Reading a nanobody's interface with a Chloroflexota ABM domain protein

The starting design is a nanobody (VHH) that sits mainly against a helical stretch of its target, an ABM domain-containing protein from Chloroflexota.

Target sequence: MPIYKTARFQVREDAIEIAKVAIETFVATVKAKEPKTLYYTSWQERDGPSRFLHHFAFEDEVAEQFHRETEWVQEFVSILYPTLVSDGVEFIDYIAVATTQR

Starting design: QVQLQESGGGLVQPGGSLRLSCAASGSDVSKNPMGWYRQVPGKERELVATILSSGRTRFADSARGRFTISRGNAKNTVYLQMNNLKPEDTAVYYCWSFTSDKHMTGTWGQGTQVTVSS

This is the structural model for those sequences.
């Protein structure tokens, strides 16, 4: 059963560009190396540019666990987490209800 | 619950050395990235060194060549060996750990003061 998740976080104003570069590298690596990660999308809030939402999904719980344990996740969190103004990243799991995507 | 306890800070003369320790409980340091960050009052917390579960390390430019990060898995501890210390290294040093469980939790220690002064 697919696992659908979001990650929501806010970085310091002076760390926005550092975070975006790290996100771009991270997402490219996920695309290249995680065939069982169904999608991974990063959105930056338009009117609050220090705030981000990641929306992503895994084929199953094994794929999710693999993702969490990769070296590129370790690199990404080591760059991102020190830049946060919040008490970390808010992760929420979802059950799919409906989509226009095929 | 992951807990991190730093030790080894103190007062040292310029050119001296200190070894910081970060003892972890509630997690296995061999399976998680660990790191050292430092903060001067009024400034942002900055990277000093990290070590990934693979053993791969990363250093800030200011630390490269002078500092070493290592893992003592039998004692569930990460070390920062700091050599040739300079007044600019004066800061509170924080240990950081990431846990790859479902919560994806980053944990900070309470910090240890390093003061480099004659």
């Amino acid at each position: 059963m697919p696992i659908y998740k979001t990650a929501r976080f806010q970085v310091r104003e002076d760390a926005i560009e550092i975070a975006k570069v790290a996100i771009e590298t991270f997402v490219a690596t996920v695309k290249a190396k995680e065939p069982k990660t169904l999608y991974y999308t990063s959105w930056q809030e338009r009117d609050g540019p220090s705030r981000f939402l990641h929306h992503f999904a895994f084929e199953d719980e094994v794929a999710e666990q693999f993702h969490r344990e990769t070296e590129w996740v370790q690199e990404f969190v080591s760059i991102l987490y020190p830049t946060l103004v919040s008490d970390g990243v808010e992760f929420i799991d979802y059950i799919a209800v409906a989509t226009t995507q095929r | 619950q992951v807990q991190l306890q730093e030790s080894g800070g103190g007062l040292v003369q310029p050119g001296g050395s200190l070894r910081l320790s970060c003892a972890a409980s509630g997690s296995d340091v061999s399976k998680n990235p660990m790191g050292w960050y430092r903060q001067v009052p009024g400034k942002e917390r900055e990277l000093v060194a990290t070590i990934l579960s693979s053993g791969r390390t990363r250093f800030a430019d200011s630390a490269r060549g002078r500092f070493t990060i290592s893992r003592g898995n039998a004692k569930n501890t990460v070390y920062l060996q700091m050599n040739n210390l300079k007044p600019e290294d004066t800061a509170v040093y924080y240990c950081w750990s990431f846990t790859s469980d479902k919560h994806m939790t980053g944990t900070w220690g309470q910090g240890t003061q390093v003061t480099v002064s004659s």

All structures here are computed, and each effect on binding is a judgment from the modelled interface, not a measurement. Numbering runs sequentially along each chain, without an antibody scheme.

The binder's CDR2 faces target E71, Q74 and E75, while CDR3 covers target R68, V77, S78 and Y81. Framework residues Y37 and W108 rest against target P82. Each variant is made from, and compared with, the parent sequence, meaning the best design so far.

1. Q: Does S53T, in CDR2, do anything to binding at all? A: Yes, it is predicted to strengthen it. Serine hydrogen-bonds to target Q74 through its backbone and side chain. Threonine preserves this bonding and also packs against Q74, so its extra methyl group probably improves the fit. S53T joins the parent sequence.

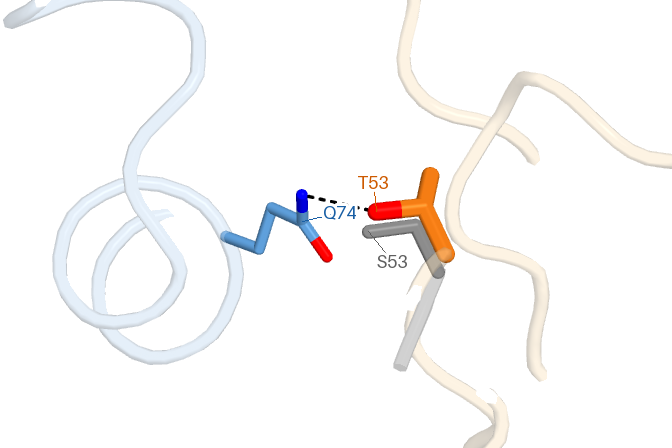
S53T beside target Q74, with the old side chain gray, the new one orange and target residues blue. Dashes in these pictures mark polar contacts in a single prediction; some don't hold up in repeat predictions, and the text doesn't count them.

2. Q: Is binding better after L52K, in CDR2, or not? A: It is predicted to be far worse. Leucine lies against target E71 and Q74, whereas the lysine variant yields no reliable pose to examine. Nearby glutamates might seem to invite a positive charge, but a long, charged side chain may fit this spot poorly. L52 stays.

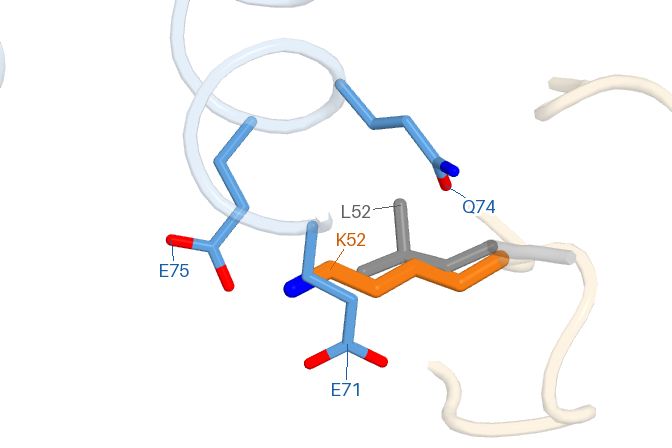
L52K laid onto the parent's pose, with target E71, Q74 and E75.

3. Q: Does G106Q, in CDR3, strengthen binding to the target? A: Yes, in the model it does. Glycine only grazes target Y81. Glutamine packs against that tyrosine and hydrogen-bonds to its backbone. These gains apparently outweigh the loss of packing between binder W96 and target Y81, and between binder F98 and target V73. G106Q is carried forward.

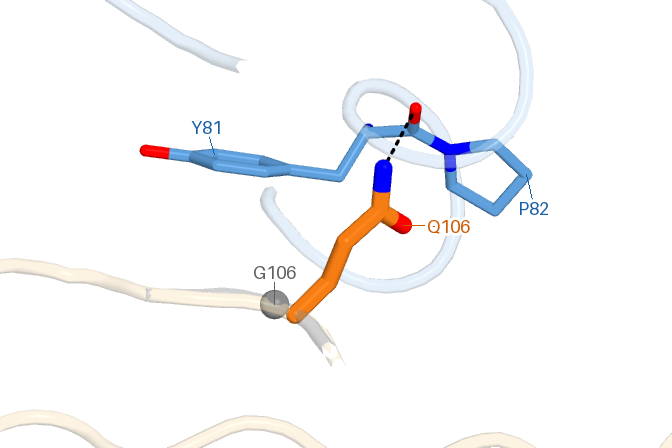
G106Q with target Y81 and P82.

4. Q: Is Q106R likely to strengthen binding? A: No, the prediction is much weaker binding. Arginine retains glutamine's packing and backbone hydrogen bond with target Y81, so these contacts do not explain the drop. Packing shifts elsewhere, with binder W96 losing target V77, and arginine's size or charge may be responsible. Q106 stays.

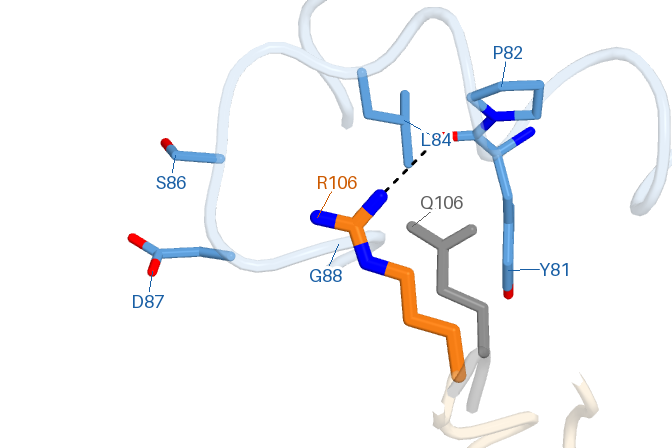
Q106R with target Y81, P82 and nearby residues including D87.

5. Q: Any binding benefit from F98I, in CDR3? A: None; it is a large predicted liability. Both side chains touch target V77 and Y81, but the variant loses the backbone hydrogen bond from binder M104 to Y81. The flat aromatic ring may fill this surface and support the loop better than branched isoleucine. F98 stays.

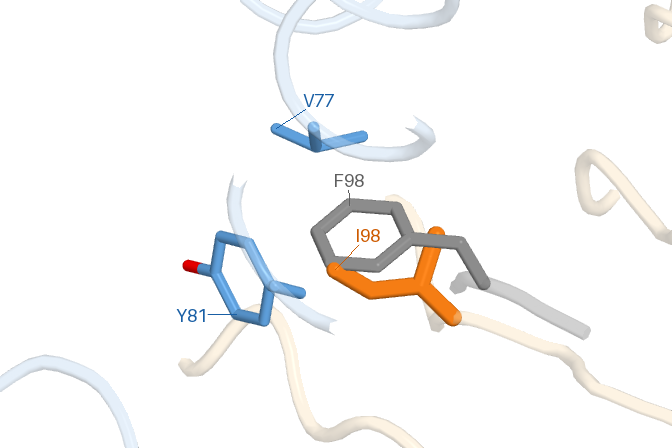
F98I with target V77 and Y81.

6. Q: Does W96N, in CDR3, have any effect on binding? A: Yes, it sharply weakens predicted binding. Tryptophan spans target V77, S78 and P82, while small, polar asparagine makes no lasting contact. Binder T53's packing on target Q74 and binder Q106's hydrogen bond also disappear, suggesting that the large ring helps seat the whole interface. W96 stays.

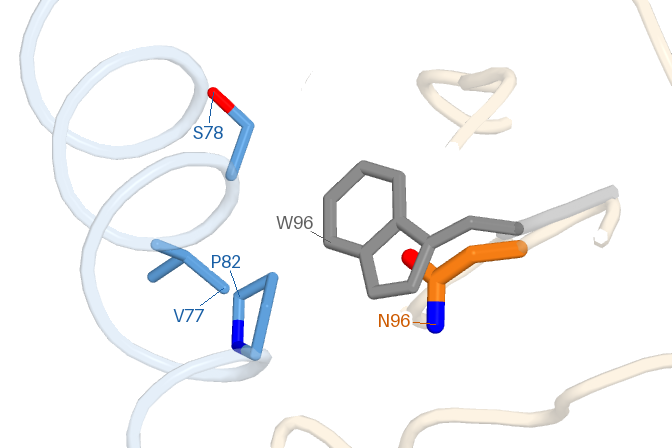
W96N with target V77, S78 and P82.

7. Q: Is binding better after H103R, in CDR3, or not? A: Not better; the prediction is essentially unchanged. Histidine only brushes target F91, and arginine finds no steady partner, so there seems little to gain or lose. The parent sequence keeps H103.

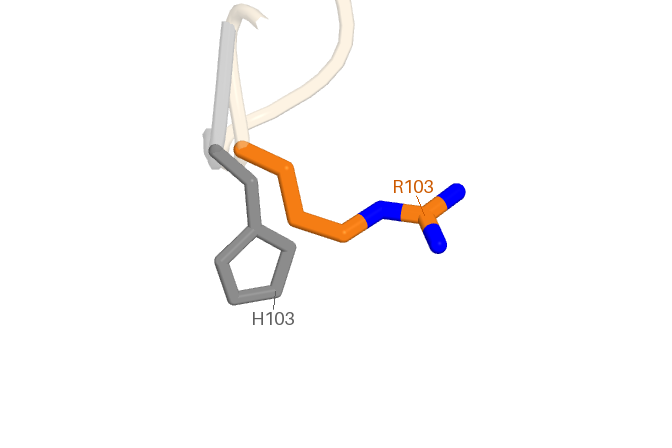
H103R, with no target residue near enough to be drawn.

8. Q: Does L52I strengthen binding? A: No, predicted binding stays about the same. Isoleucine keeps leucine's packing on target E71 and Q74 but loses E75, which gains a salt bridge with binder R56. A hydrophobic side chain of the same size appears to serve equally well. L52 stays.

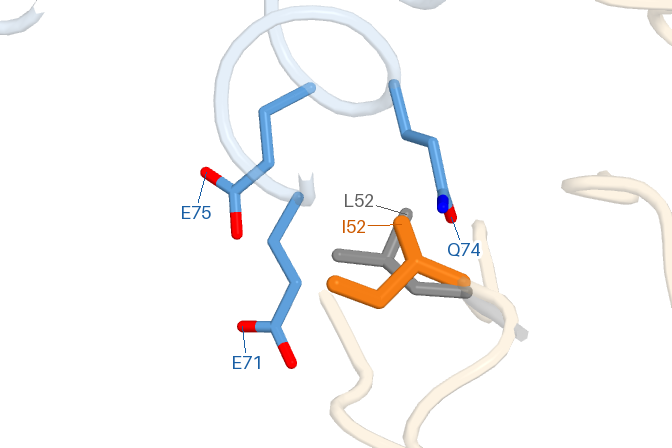
L52I with target E71, Q74 and E75.

9. Q: Are P33A in CDR1 and T99S and S100M in CDR3 together likely to strengthen binding? A: Yes, the model favors them. Alanine packs on target Q74 as proline does, and neither residue at binder position 99 makes steady contact. Methionine trades serine's backbone hydrogen bond to target R68 for packing on Q74. Closer enclosure of Q74 may help, but no single mutation can take the credit. All three enter the parent sequence.

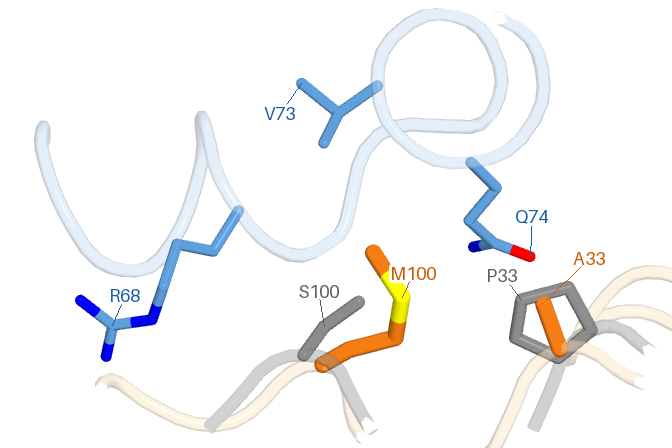
S100M and P33A with target R68, V73 and Q74.

10. Q: Any binding benefit from combining T53H, M100D and Q106R? A: None; predicted binding is far worse. Histidine and aspartate give up the hold that threonine and methionine have on target Q74, and arginine packs on target Y81 without glutamine's hydrogen bond. The pose shifts: binder N32 and A33 now hydrogen-bond to Q74, while binder Y37 loses target S78 and P82. Q106R already fares badly alone, so the other mutations' share is uncertain. None is kept.

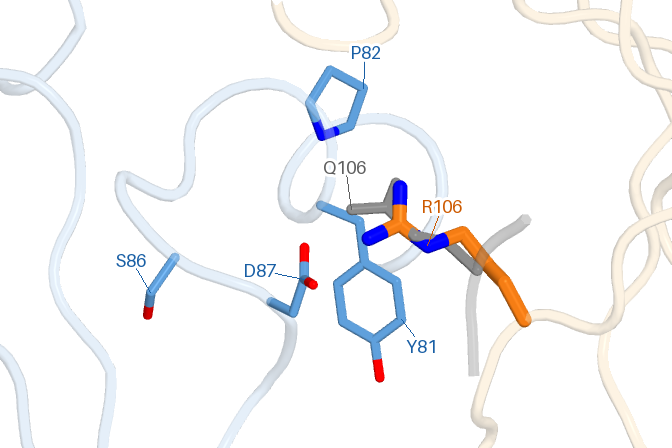
Q106R with target Y81, P82, S86 and D87.

11. Q: Does R58K, in CDR2, do anything to binding at all? A: Not really; it is predicted to be neutral. Lysine preserves arginine's salt bridge with target E75 and adds packing there, while binder R56 also pairs with E75. Either positive side chain seems to suit this acidic patch. R58 stays.

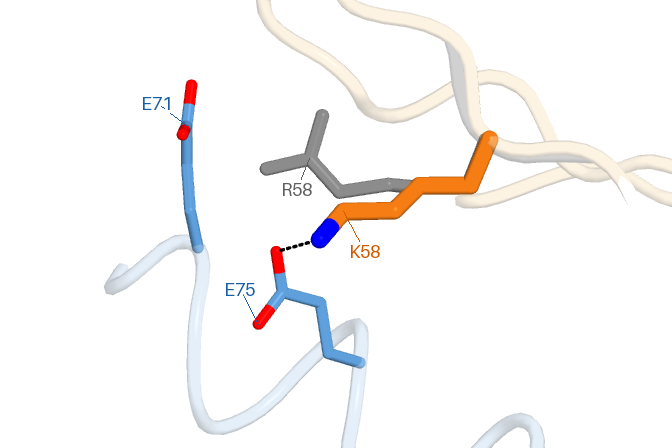
R58K with target E71 and E75.

12. Q: Is binding better after K102R, in CDR3, or not? A: Not better; modelled binding is about the same. Lysine makes only glancing contact with target R68. Arginine puts its positive charge near that of R68, an unpromising pairing that carries no clear cost here. K102 stays.

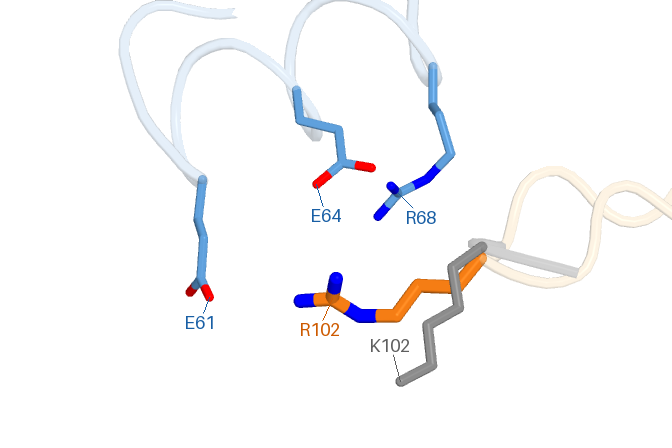
K102R with target E61, E64 and R68.

13. Q: Does L52T strengthen binding? A: No, the prediction hardly moves. Threonine packs on target E71 and Q74 like leucine and adds a hydrogen bond to E71. That bond may merely compensate for a smaller hydrophobic surface. L52 stays.

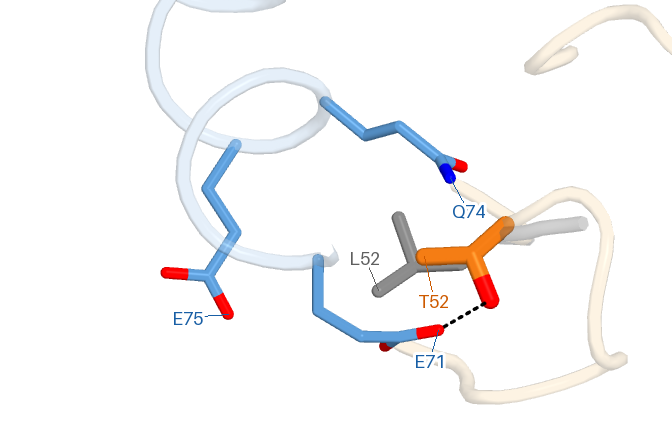
L52T with target E71, Q74 and E75.

14. Q: Is A33M likely to strengthen binding? A: No, it is predicted to be neutral. Alanine already packs on target Q74, and the longer methionine picks up no further partner. A33 stays.

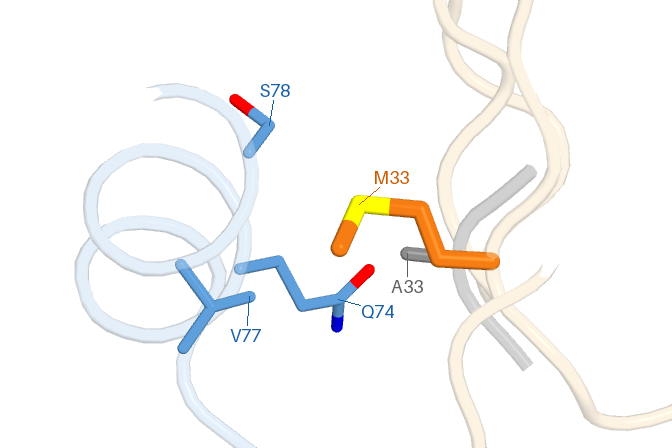
A33M with target Q74, V77 and S78.

15. Q: Any binding benefit from Q106N? A: None; the model shows a large loss. Asparagine still packs on target Y81 but lacks glutamine's hydrogen bond to its backbone, probably because the amide sits on a shorter side chain. A new backbone hydrogen bond between binder M100 and target R68 does not rescue it. Q106 stays.

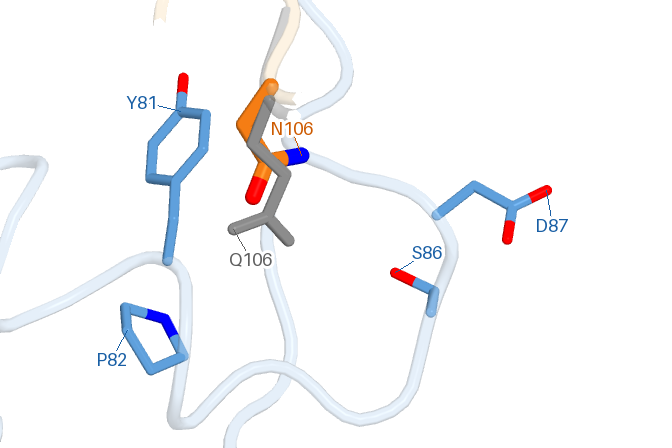
Q106N with target Y81, P82, S86 and D87.

16. Q: Do T50L and R58H in CDR2, together with Q106M, do anything to binding? A: Not really; the combination is predicted to be neutral. Leucine packs on target S78, which threonine only skims. Histidine replaces the salt bridge to target E75 with a hydrogen bond and packing. Methionine keeps glutamine's packing on target Y81 but not its hydrogen bond, and binder M104 also loses its backbone bond to Y81. Gains and losses may cancel, though they cannot be separated. The parent sequence is unchanged.

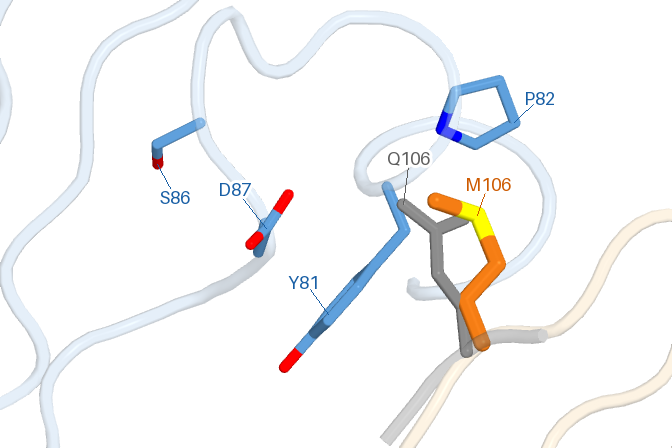
Q106M with target Y81, P82, S86 and D87.

The best design is variant 9, carrying P33A, S53T, T99S, S100M and G106Q. Its interface is modelled with confidence, and its predicted binding is far better than that of the starting design.

Final design: QVQLQESGGGLVQPGGSLRLSCAASGSDVSKNAMGWYRQVPGKERELVATILTSGRTRFADSARGRFTISRGNAKNTVYLQMNNLKPEDTAVYYCWSFSMDKHMTQTWGQGTQVTVSS

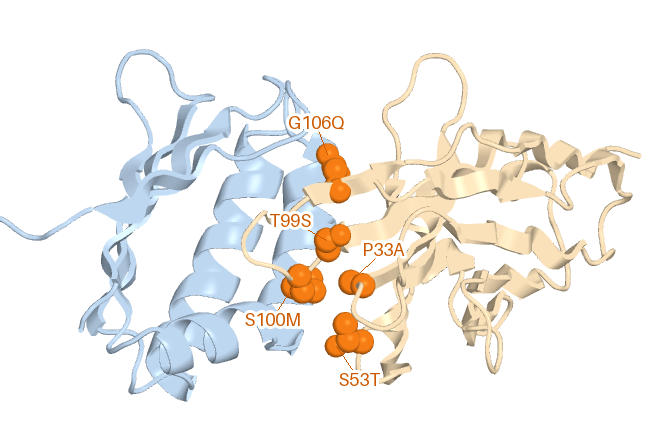
The final complex, with the target pale blue, the binder pale orange and side chains that differ from the start as orange spheres.

For this target, the predictions favor large aromatic side chains at binder positions 96 and 98, covering target V77, S78 and Y81. Around target Q74, they favor threonine at binder position 53 for hydrogen bonding and packing, with A33 and M100 alongside as part of a successful combination. Binder position 52 accepts leucine, isoleucine or threonine. Target E71 and E75 pair with the binder's positive R56 and R58, and lysine serves equally well at 58.

At binder position 106, the predictions favor glutamine, which packs on target Y81 and reaches its backbone. That hydrogen bond is not the whole explanation, since arginine makes it and fares badly, while methionine lacks it and is tolerated in combination. The substitutions at binder positions 102 and 103 bring no predicted gain. The predictions argue against lysine at 52, arginine or asparagine at 106, shrinking the aromatics at 96 and 98, and combinations that strip contacts from target Q74.